The starting design was a 93-residue helical minibinder that laid its fourth helix against purine nucleoside phosphoramidase from Escherichia coli. Every structure here was predicted and every binding outcome inferred from those structures, with nothing measured.

Starting binder: SEAARMERFFLRLLRRLAQRSPRMARLARRHGVDLRVGEDDLRDPDVEAALRNEPLLSNAMVGARYYYAAFRSEGEASEQMRRIAEAFRAFRQ

Target: MAEETIFSKIIRREIPSDIVYQDDLVTAFRDISPQAPTHILIIPNILIPTVNDVSAEHEQALGRMITVAAKIAEQEGIAEDGYRLIMNTNRHGGQEVYHIHMHLLGGRPLGPMLAHKGL

Modelled complex:
């Protein structure tokens, strides 16, 4: 099974990235191919391949991802107009990196949830 | 250098995937990637591991875009690395 991903290297700051938040449980950085004016990936520092692999021991990190999303949304100026949080799981969900991550999307109207090829 | 080492890994991966996927081969040729496979391309265990495991392959193809972006920001990106990253992106849609 995979022992690290490209996101692992970002977390360890071994490759350049635009990290906007980092603590002991989560890291957040800007997507390199943004789909909205704000497109930030919020990830747990521990490698969890898919949402199906989470367990109770991960709950503190998962909860931190949400509170960090709210903090970043305020810093990005999108809290009042609104934003969308998305986690994709496996092929039908469109997951491409098997290190769970939550998309924070905002800075424009995002349209209907399933009107496009995805976000 | 790390840039050269990673570029070699991604090129090997793309070449081996193109042997198994006509679509990858067409996209690679469209983007100007040389698909000639040498014996060294057959001896990379990390490439072989990725080819056997869809999550690892997906991670690697996305990783190519991240490495290209990183190398470009550091002034170390090559035209070949750009072509490899674009071919993988097209393959993933």
């Amino acid at each position: 099974m995979a022992e690290e991903t490209i996101f692992s290297k970002i977390i360890r700051r071994e490759i350049p990235s635009d990290i906007v938040y980092q603590d002991d449980l989560v890291t957040a950085f800007r997507d390199i191919s943004p789909q909205a004016p704000t497109h930030i990936l919020i990830i747990p520092n521990i490698l969890i391949p898919t949402v199906n692999d989470v367990s109770a021991e991960h709950e503190q990190a998962l909860g931190r991802m949400i509170t960090v999303a709210a903090k970043i949304a305020e810093q990005e100026g999108i809290a009042e107009d609104g934003y969308r949080l998305i986690m994709n799981t496996n092929r039908h969900g469109g997951q491409e990196v098997y290190h769970i991550h939550m998309h924070l999307l905002g800075g424009r109207p995002l349209g209907p949830m399933l009107a496009h090829k995805g976000l | 250098s790390e840039a050269a080492r990673m570029e070699r890994f991604f090129l090997r991966l793309l070449r081996r995937l193109a042997q198994r996927s006509p679509r990858m081969a067409r996209l690679a040729r469209r983007h100007g990637v040389d698909l000639r496979v040498g014996e060294d391309d057959l001896r990379d265990p990390d490439v072989e591991a990725a080819l056997r495991n869809e999550p690892l392959l997906s991670n690697a193809m996305v990783g190519a875009r991240y490495y290209y972006a990183a190398f470009r920001s550091e002034g170390e990106a090559s035209e070949q690395m750009r072509r490899i990253a674009e071919a993988f992106r097209a393959f993933r849609q």

The early turns of that helix met the target's Glu96–Tyr98 loop. Later turns covered a nonpolar patch around target Ile6 and reached Pro16, while the fifth helix touched Glu96. All swaps were in the binder, and each trial began from the best design so far, the incumbent.

Trial 1 made P55R/R92Q. Binder Pro55 had rested on target Tyr98, and Arg92 had formed a salt bridge with target Glu96. Taken together, the swaps were predicted to favor binding, and both were kept. Arg55 still lay against Tyr98, while Gln92 only grazed Glu96. These contacts did not explain the gain or show which swap supplied it.

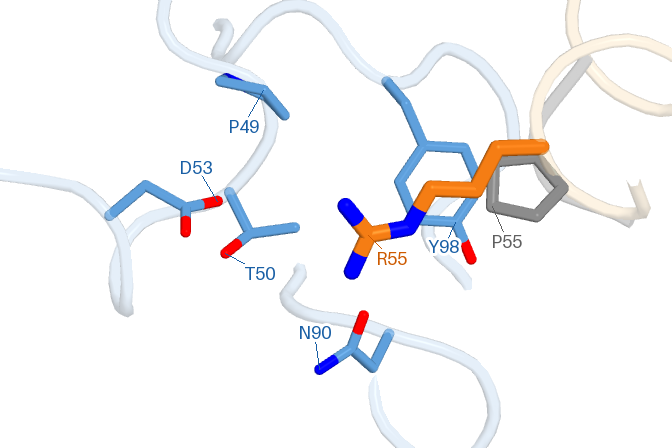
P55R beside target Asp53 and Tyr98, with the old side chain gray, the new one orange and target residues blue. Throughout, dashed lines are the polar contacts of just the one model drawn; the text follows the consensus of the predictions, so the two can differ.

Trial 2 tried Y66F/R89A. Binder Tyr66 had covered target Ile6, Phe7, Ile10, Phe29 and Ile32, while Arg89 had skimmed Ser33 and Gln35. With these swaps in place, the binder was predicted to match the incumbent, which stayed. Phe66 covered the same patch and Ala89 had no lasting contact, suggesting that the ring mattered more than its hydroxyl.

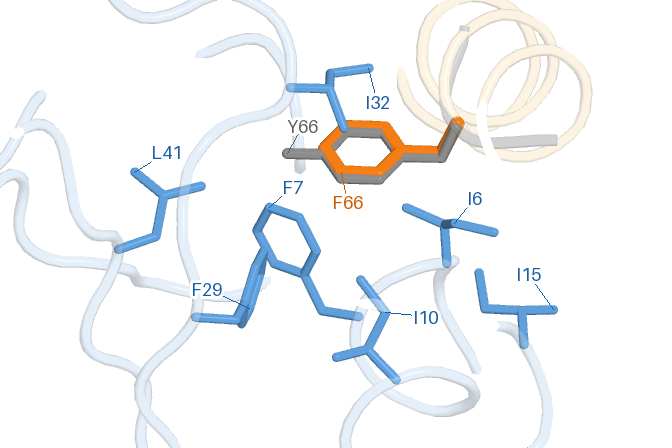
Y66F among target Ile6, Phe7, Ile10, Phe29 and Ile32.

Trial 3 combined R55S/Y67Q/Q92E. Binder Arg55 had touched target Tyr98, Tyr67 had leaned on Ile6, Lys9 and Ile15, and Gln92 had grazed Glu96. Under these swaps, predicted affinity fell sharply, and they were dropped. Ser55 kept its contact, but Gln67 hardly reached its neighbors and Glu92 sat near the equally negative Glu96. Lost aromatic packing and charge repulsion may both have contributed.

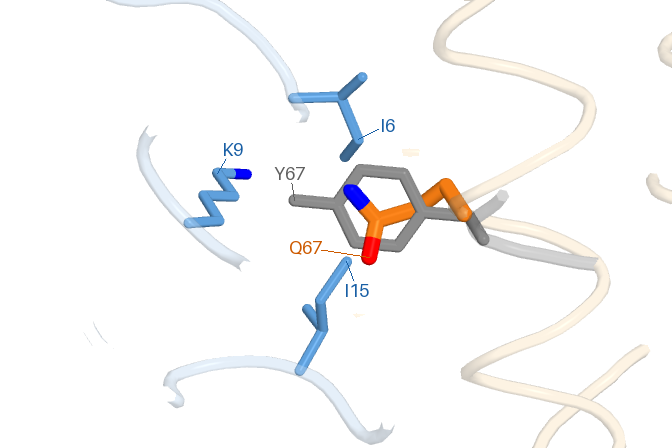
Y67Q beside target Ile6, Lys9 and Ile15.

Trial 4 made V62S, where the binder's valine had sat against target Glu96 and Val97. When it was introduced, the computed verdict for binding was improvement, and it joined the incumbent. Ser62 hydrogen-bonded to the Glu96 backbone. A small polar side chain probably suited this exposed stretch of main chain better than a purely nonpolar one.

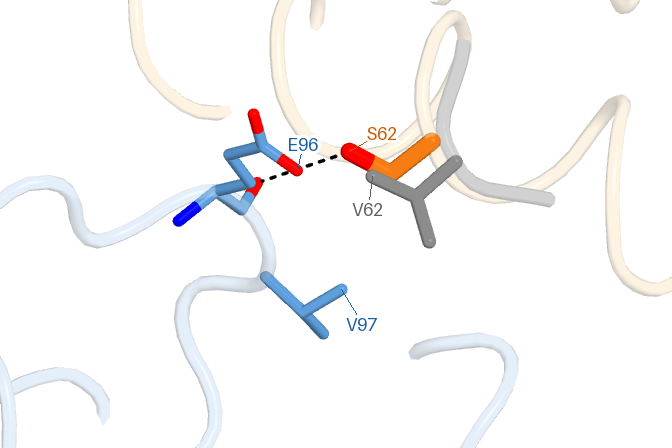
V62S beside target Glu96 and Val97.

Trial 5 tried S58M/R89L/Q92N. Binder Ser58 had hydrogen-bonded to the target's Glu96 backbone and touched Tyr98, Arg89 had paired with the Glu96 charge, and Gln92 had rested against that residue. Taken as a set, the swaps were predicted to disfavor binding slightly and were not kept. Met58 touched Glu96 and Tyr98 without the hydrogen bond, Leu89 lost contact and Asn92 nearly did. Added packing may have partly offset the lost polar interactions.

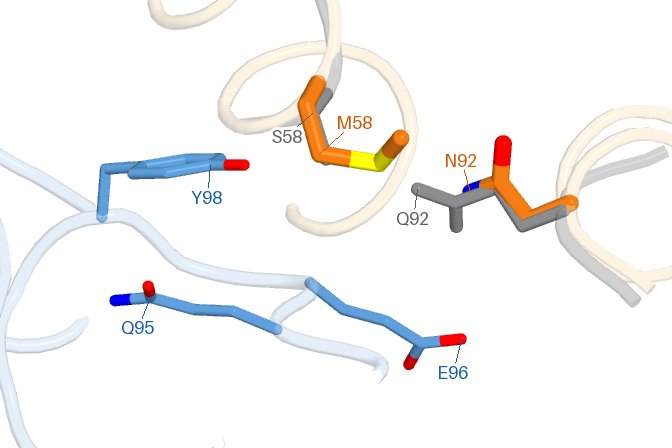
S58M/Q92N near target Gln95, Glu96 and Tyr98.

Trial 6 made S58L/A64L/Q92L. Binder Ser58 and Gln92 had engaged the target loop as before, while Ala64 had no stable target contact. With these leucines in place, the binder was predicted to underperform the incumbent by a wide margin, and they were discarded. Leu58 kept only Tyr98, the other two held nothing on the target, and binder Tyr66 left Ile10. The missing backbone hydrogen bond was plausibly part of the cost.

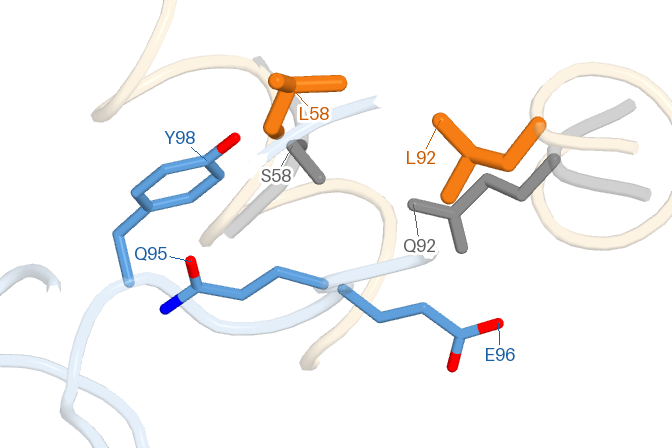
S58L/Q92L near target Gln95, Glu96 and Tyr98.

Trial 7 reversed a charge with E74R, where the binder's glutamate had lain against target Pro16. Under this swap, predicted affinity held steady, and the incumbent stayed. Arg74 also lay against Pro16, a nonpolar contact that was presumably indifferent to charge.

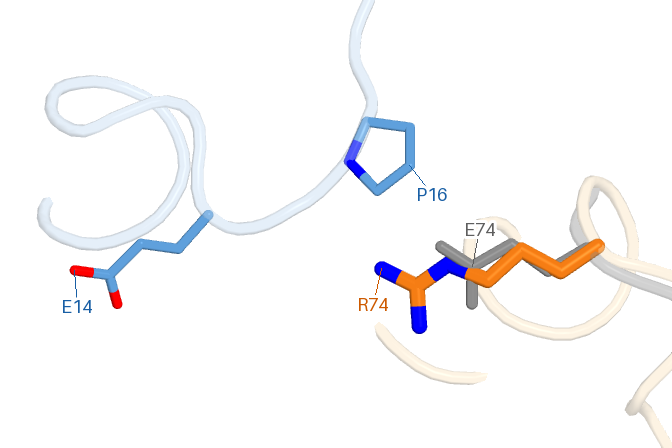
E74R beside target Glu14 and Pro16.

Trial 8 tried R36S/S73R. Arg36, in a binder loop, had made no lasting target contact, and Ser73 had just brushed target Pro16. When the pair was introduced, the computed verdict was no change, so neither was kept. Ser36 stayed clear, while Arg73 hydrogen-bonded to the Pro16 backbone. Binder Glu74 lost its hold on that proline, perhaps making this an even trade.

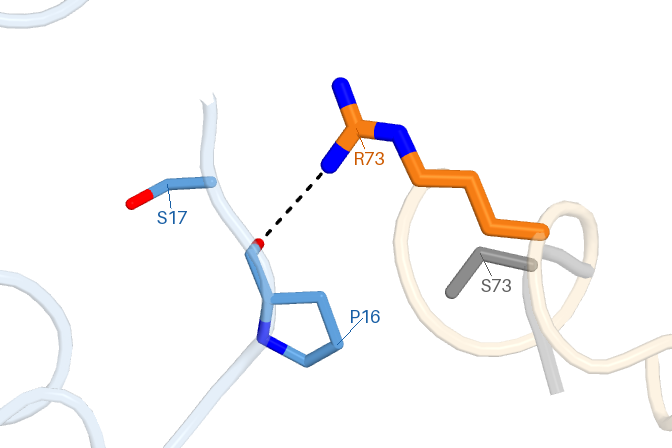
S73R beside target Pro16 and Ser17.

Trial 9 combined G63S/R65K/S73R. Binder Gly63 had scarcely reached target Ile6, Arg65 had formed a salt bridge with Glu96, and Ser73 had brushed Pro16. Taken together, the swaps were predicted to favor binding, and all were carried forward. Ser63 settled against Ile6, Lys65 kept the bridge and added Ile32, and Arg73 rested on Pro16. Since S73R had brought no gain in trial 8, closer packing at 63 or 65 seemed the likelier cause, though neither was isolated.

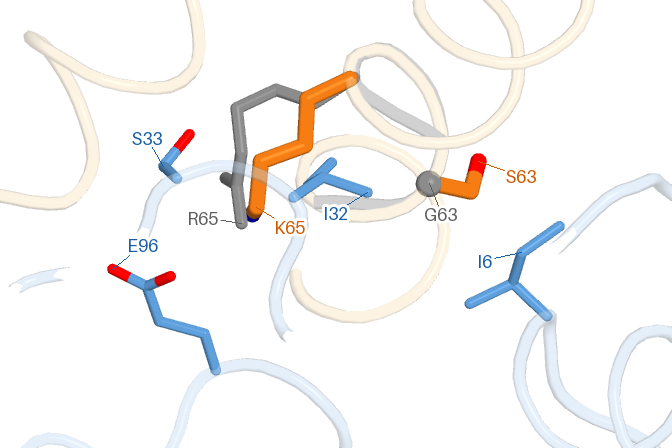
G63S/R65K among target Ile6, Ile32, Ser33 and Glu96.

Trial 10 made M6A/S58L/S63E. Binder Met6 had no regular target partner, Ser58 had held the target's Glu96 backbone and Tyr98, and Ser63 had touched target Ile6. With these swaps in place, the binder was predicted to trail the incumbent badly, and they were dropped. Ala6 stayed off the target, and Leu58 hardly met the loop. Glu63 gained a hydrogen bond to the Ile6 backbone, but the new polar contacts apparently could not offset the loosened hold on the loop.

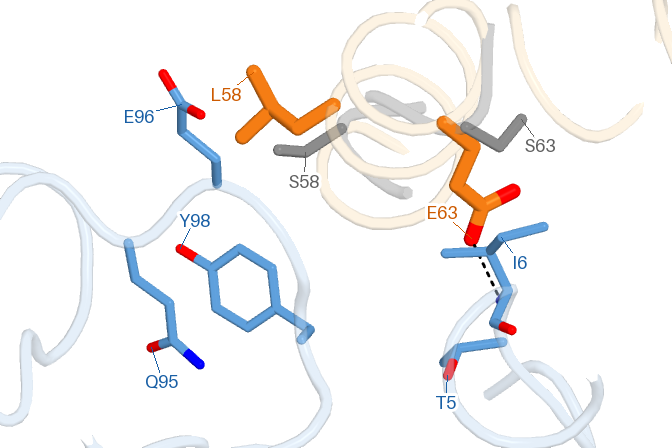
S58L/S63E near target Thr5, Ile6, Glu96 and Tyr98.

Trial 11 tried R55P/S58L. Binder Arg55 had by now formed a salt bridge with target Asp53, Ser58 had bonded to the Glu96 backbone, and both had touched Tyr98. Under these swaps, predicted affinity went down, and the incumbent stayed. Pro55 and Leu58 retained only Tyr98, and binder Lys65 lost its bridge to Glu96. Weaker polar anchoring was again a likely reason.

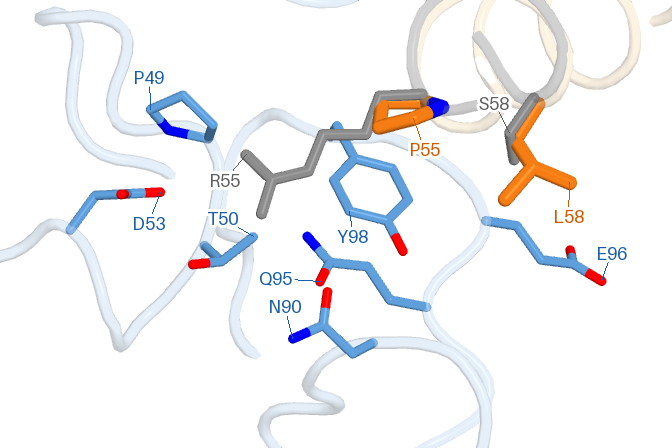
R55P/S58L near target Asp53, Glu96 and Tyr98.

Trial 12 made R55N/N59L. Binder Arg55 had engaged target Asp53 and Tyr98, and Asn59 had hydrogen-bonded to the Tyr98 backbone. When the pair was introduced, the computed verdict was severe impairment, and it was rejected. The binder could no longer be placed reliably, so its new contacts were unknown. Leucine's side chain cannot make the asparagine's hydrogen bond, which may have mattered.

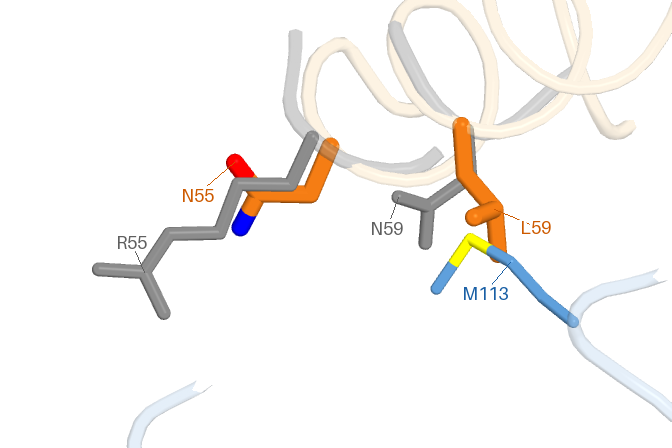
R55N/N59L with target Met113, the earlier binder superposed on the variant's pose.

Trial 13 tried Y67V/R73H. Binder Tyr67 had leaned on target Ile6 and Lys9, and Arg73 on Pro16. Taken as a pair, the swaps were predicted to disfavor binding and were not kept. Val67 only skimmed Ile6, as His73 did Pro16. The shorter side chains probably left this surface poorly covered, echoing Y67Q.

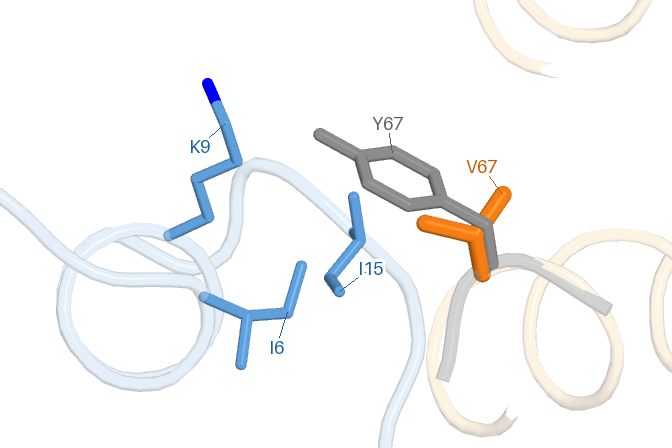
Y67V beside target Ile6, Lys9 and Ile15.

Trial 14 combined R55M/N59M/S62R. Binder Arg55 had met target Asp53 and Tyr98, while Asn59 and Ser62 had bonded to the backbone of Tyr98 and Glu96, respectively. With these swaps in place, the binder was predicted to fall far short of the incumbent, which stayed. No trustworthy arrangement of the complex emerged. Long side chains at 59 and 62 may have crowded the loop while removing its hydrogen-bond partners.

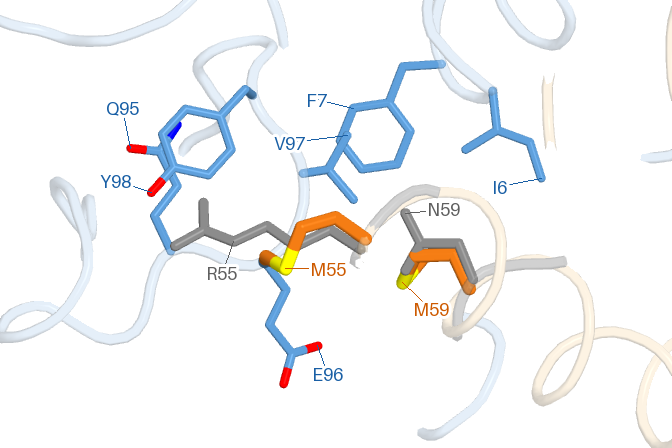
R55M/N59M near target Ile6, Phe7, Glu96 and Tyr98, the earlier binder superposed on the variant's pose.

Trial 15 made S62T/Q92R. Binder Ser62 and Gln92 had both touched target Glu96, the serine also bonding to its backbone. Under these swaps, modelled affinity held steady, and neither was adopted. Thr62 lay against Glu96 and Val97 without the hydrogen bond, and Arg92 rested on Glu96. That bond therefore seemed dispensable, unless one swap compensated for the other.

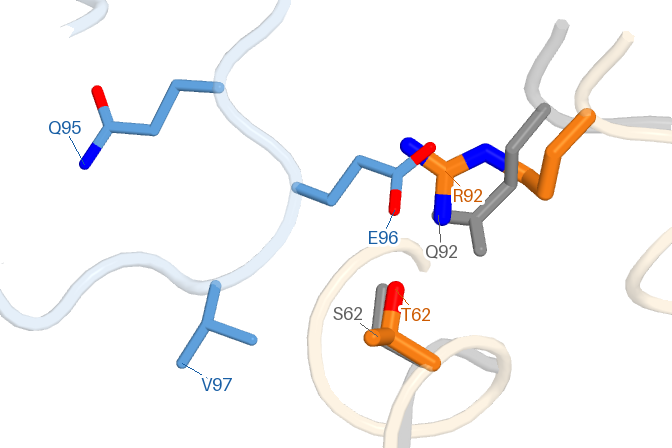
S62T/Q92R near target Gln95, Glu96 and Val97.

Trial 16 tried R55E, where the binder's arginine had paired with target Asp53 and lain on Tyr98. When it was introduced, the computed verdict was no change, and Arg55 stayed. Glu55 kept the Tyr98 contact without the salt bridge, suggesting that charge counted for little here.

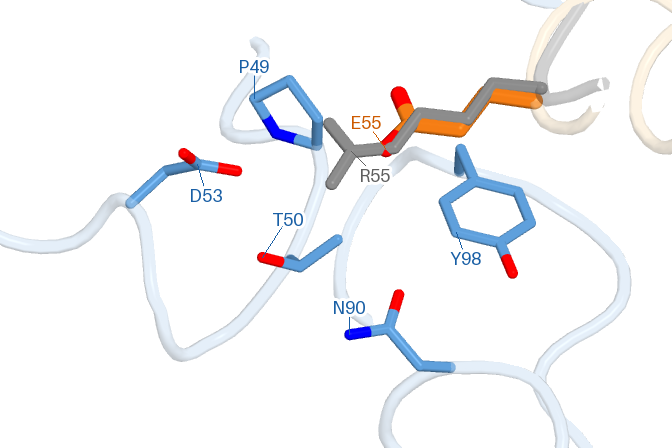
R55E beside target Asp53 and Tyr98.

Trial 17 made E54D, where the binder's glutamate had only grazed target Arg91. Taken on its own, the swap was predicted to be neutral for binding and was not kept. Asp54 grazed Arg91 too, so there was probably little to lose at this edge.

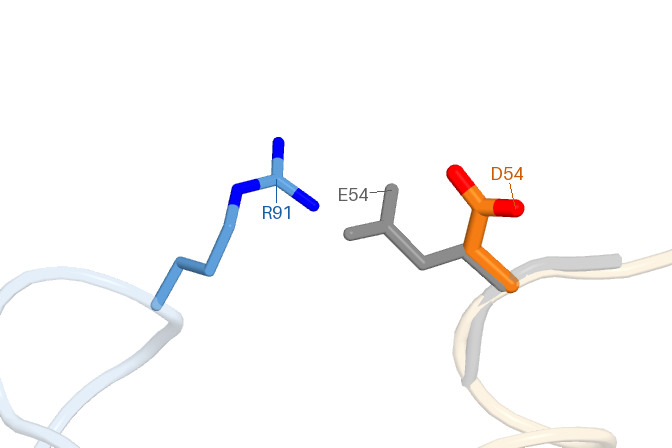
E54D beside target Arg91.

The best design overall came from trial 9 and carried P55R/V62S/G63S/R65K/S73R/R92Q. It was predicted to bind far better than the start, with a confidently modelled interface.

Final binder: SEAARMERFFLRLLRRLAQRSPRMARLARRHGVDLRVGEDDLRDPDVEAALRNERLLSNAMSSAKYYYAAFRREGEASEQMRRIAEAFRAFQQ

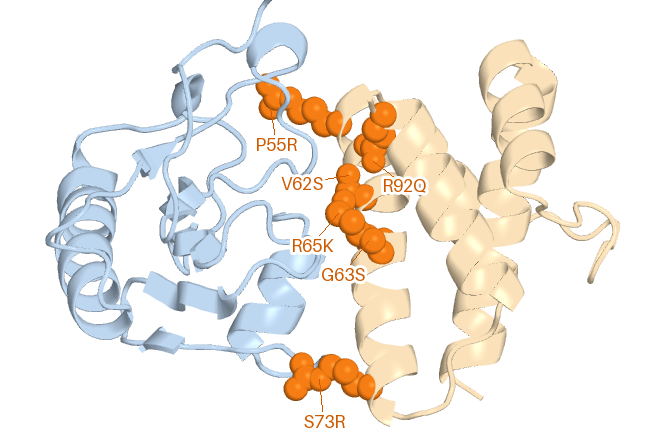
The whole final complex, with the target pale blue, the binder pale orange and side chains that differ from the start as orange spheres.

Against this target, the predictions favored a helix that offered short polar side chains to the backbone of the Glu96–Tyr98 loop: binder Ser58, Asn59 and Ser62. Only V62S showed a gain on its own, and threonine appeared tolerable there alongside Q92R. Further along, they favored aromatic rings over the target's Ile6 patch, with tyrosine or phenylalanine at binder position 66 and tyrosine at 67. Binder Ser63, Lys65 and Arg73 helped as a group, packing against target Ile6, Ile32 and Pro16, with the small Ala69 and Ala70 filling in beside them.

Charge at binder positions 55 and 74 appeared flexible. The changes to avoid, on these predictions, were bulky nonpolar residues at 58 or 59 and smaller replacements for Tyr67, and possibly arginine at 62 or glutamate at 63 or 92. Each of those was tried only alongside other swaps, so its individual cost remained uncertain.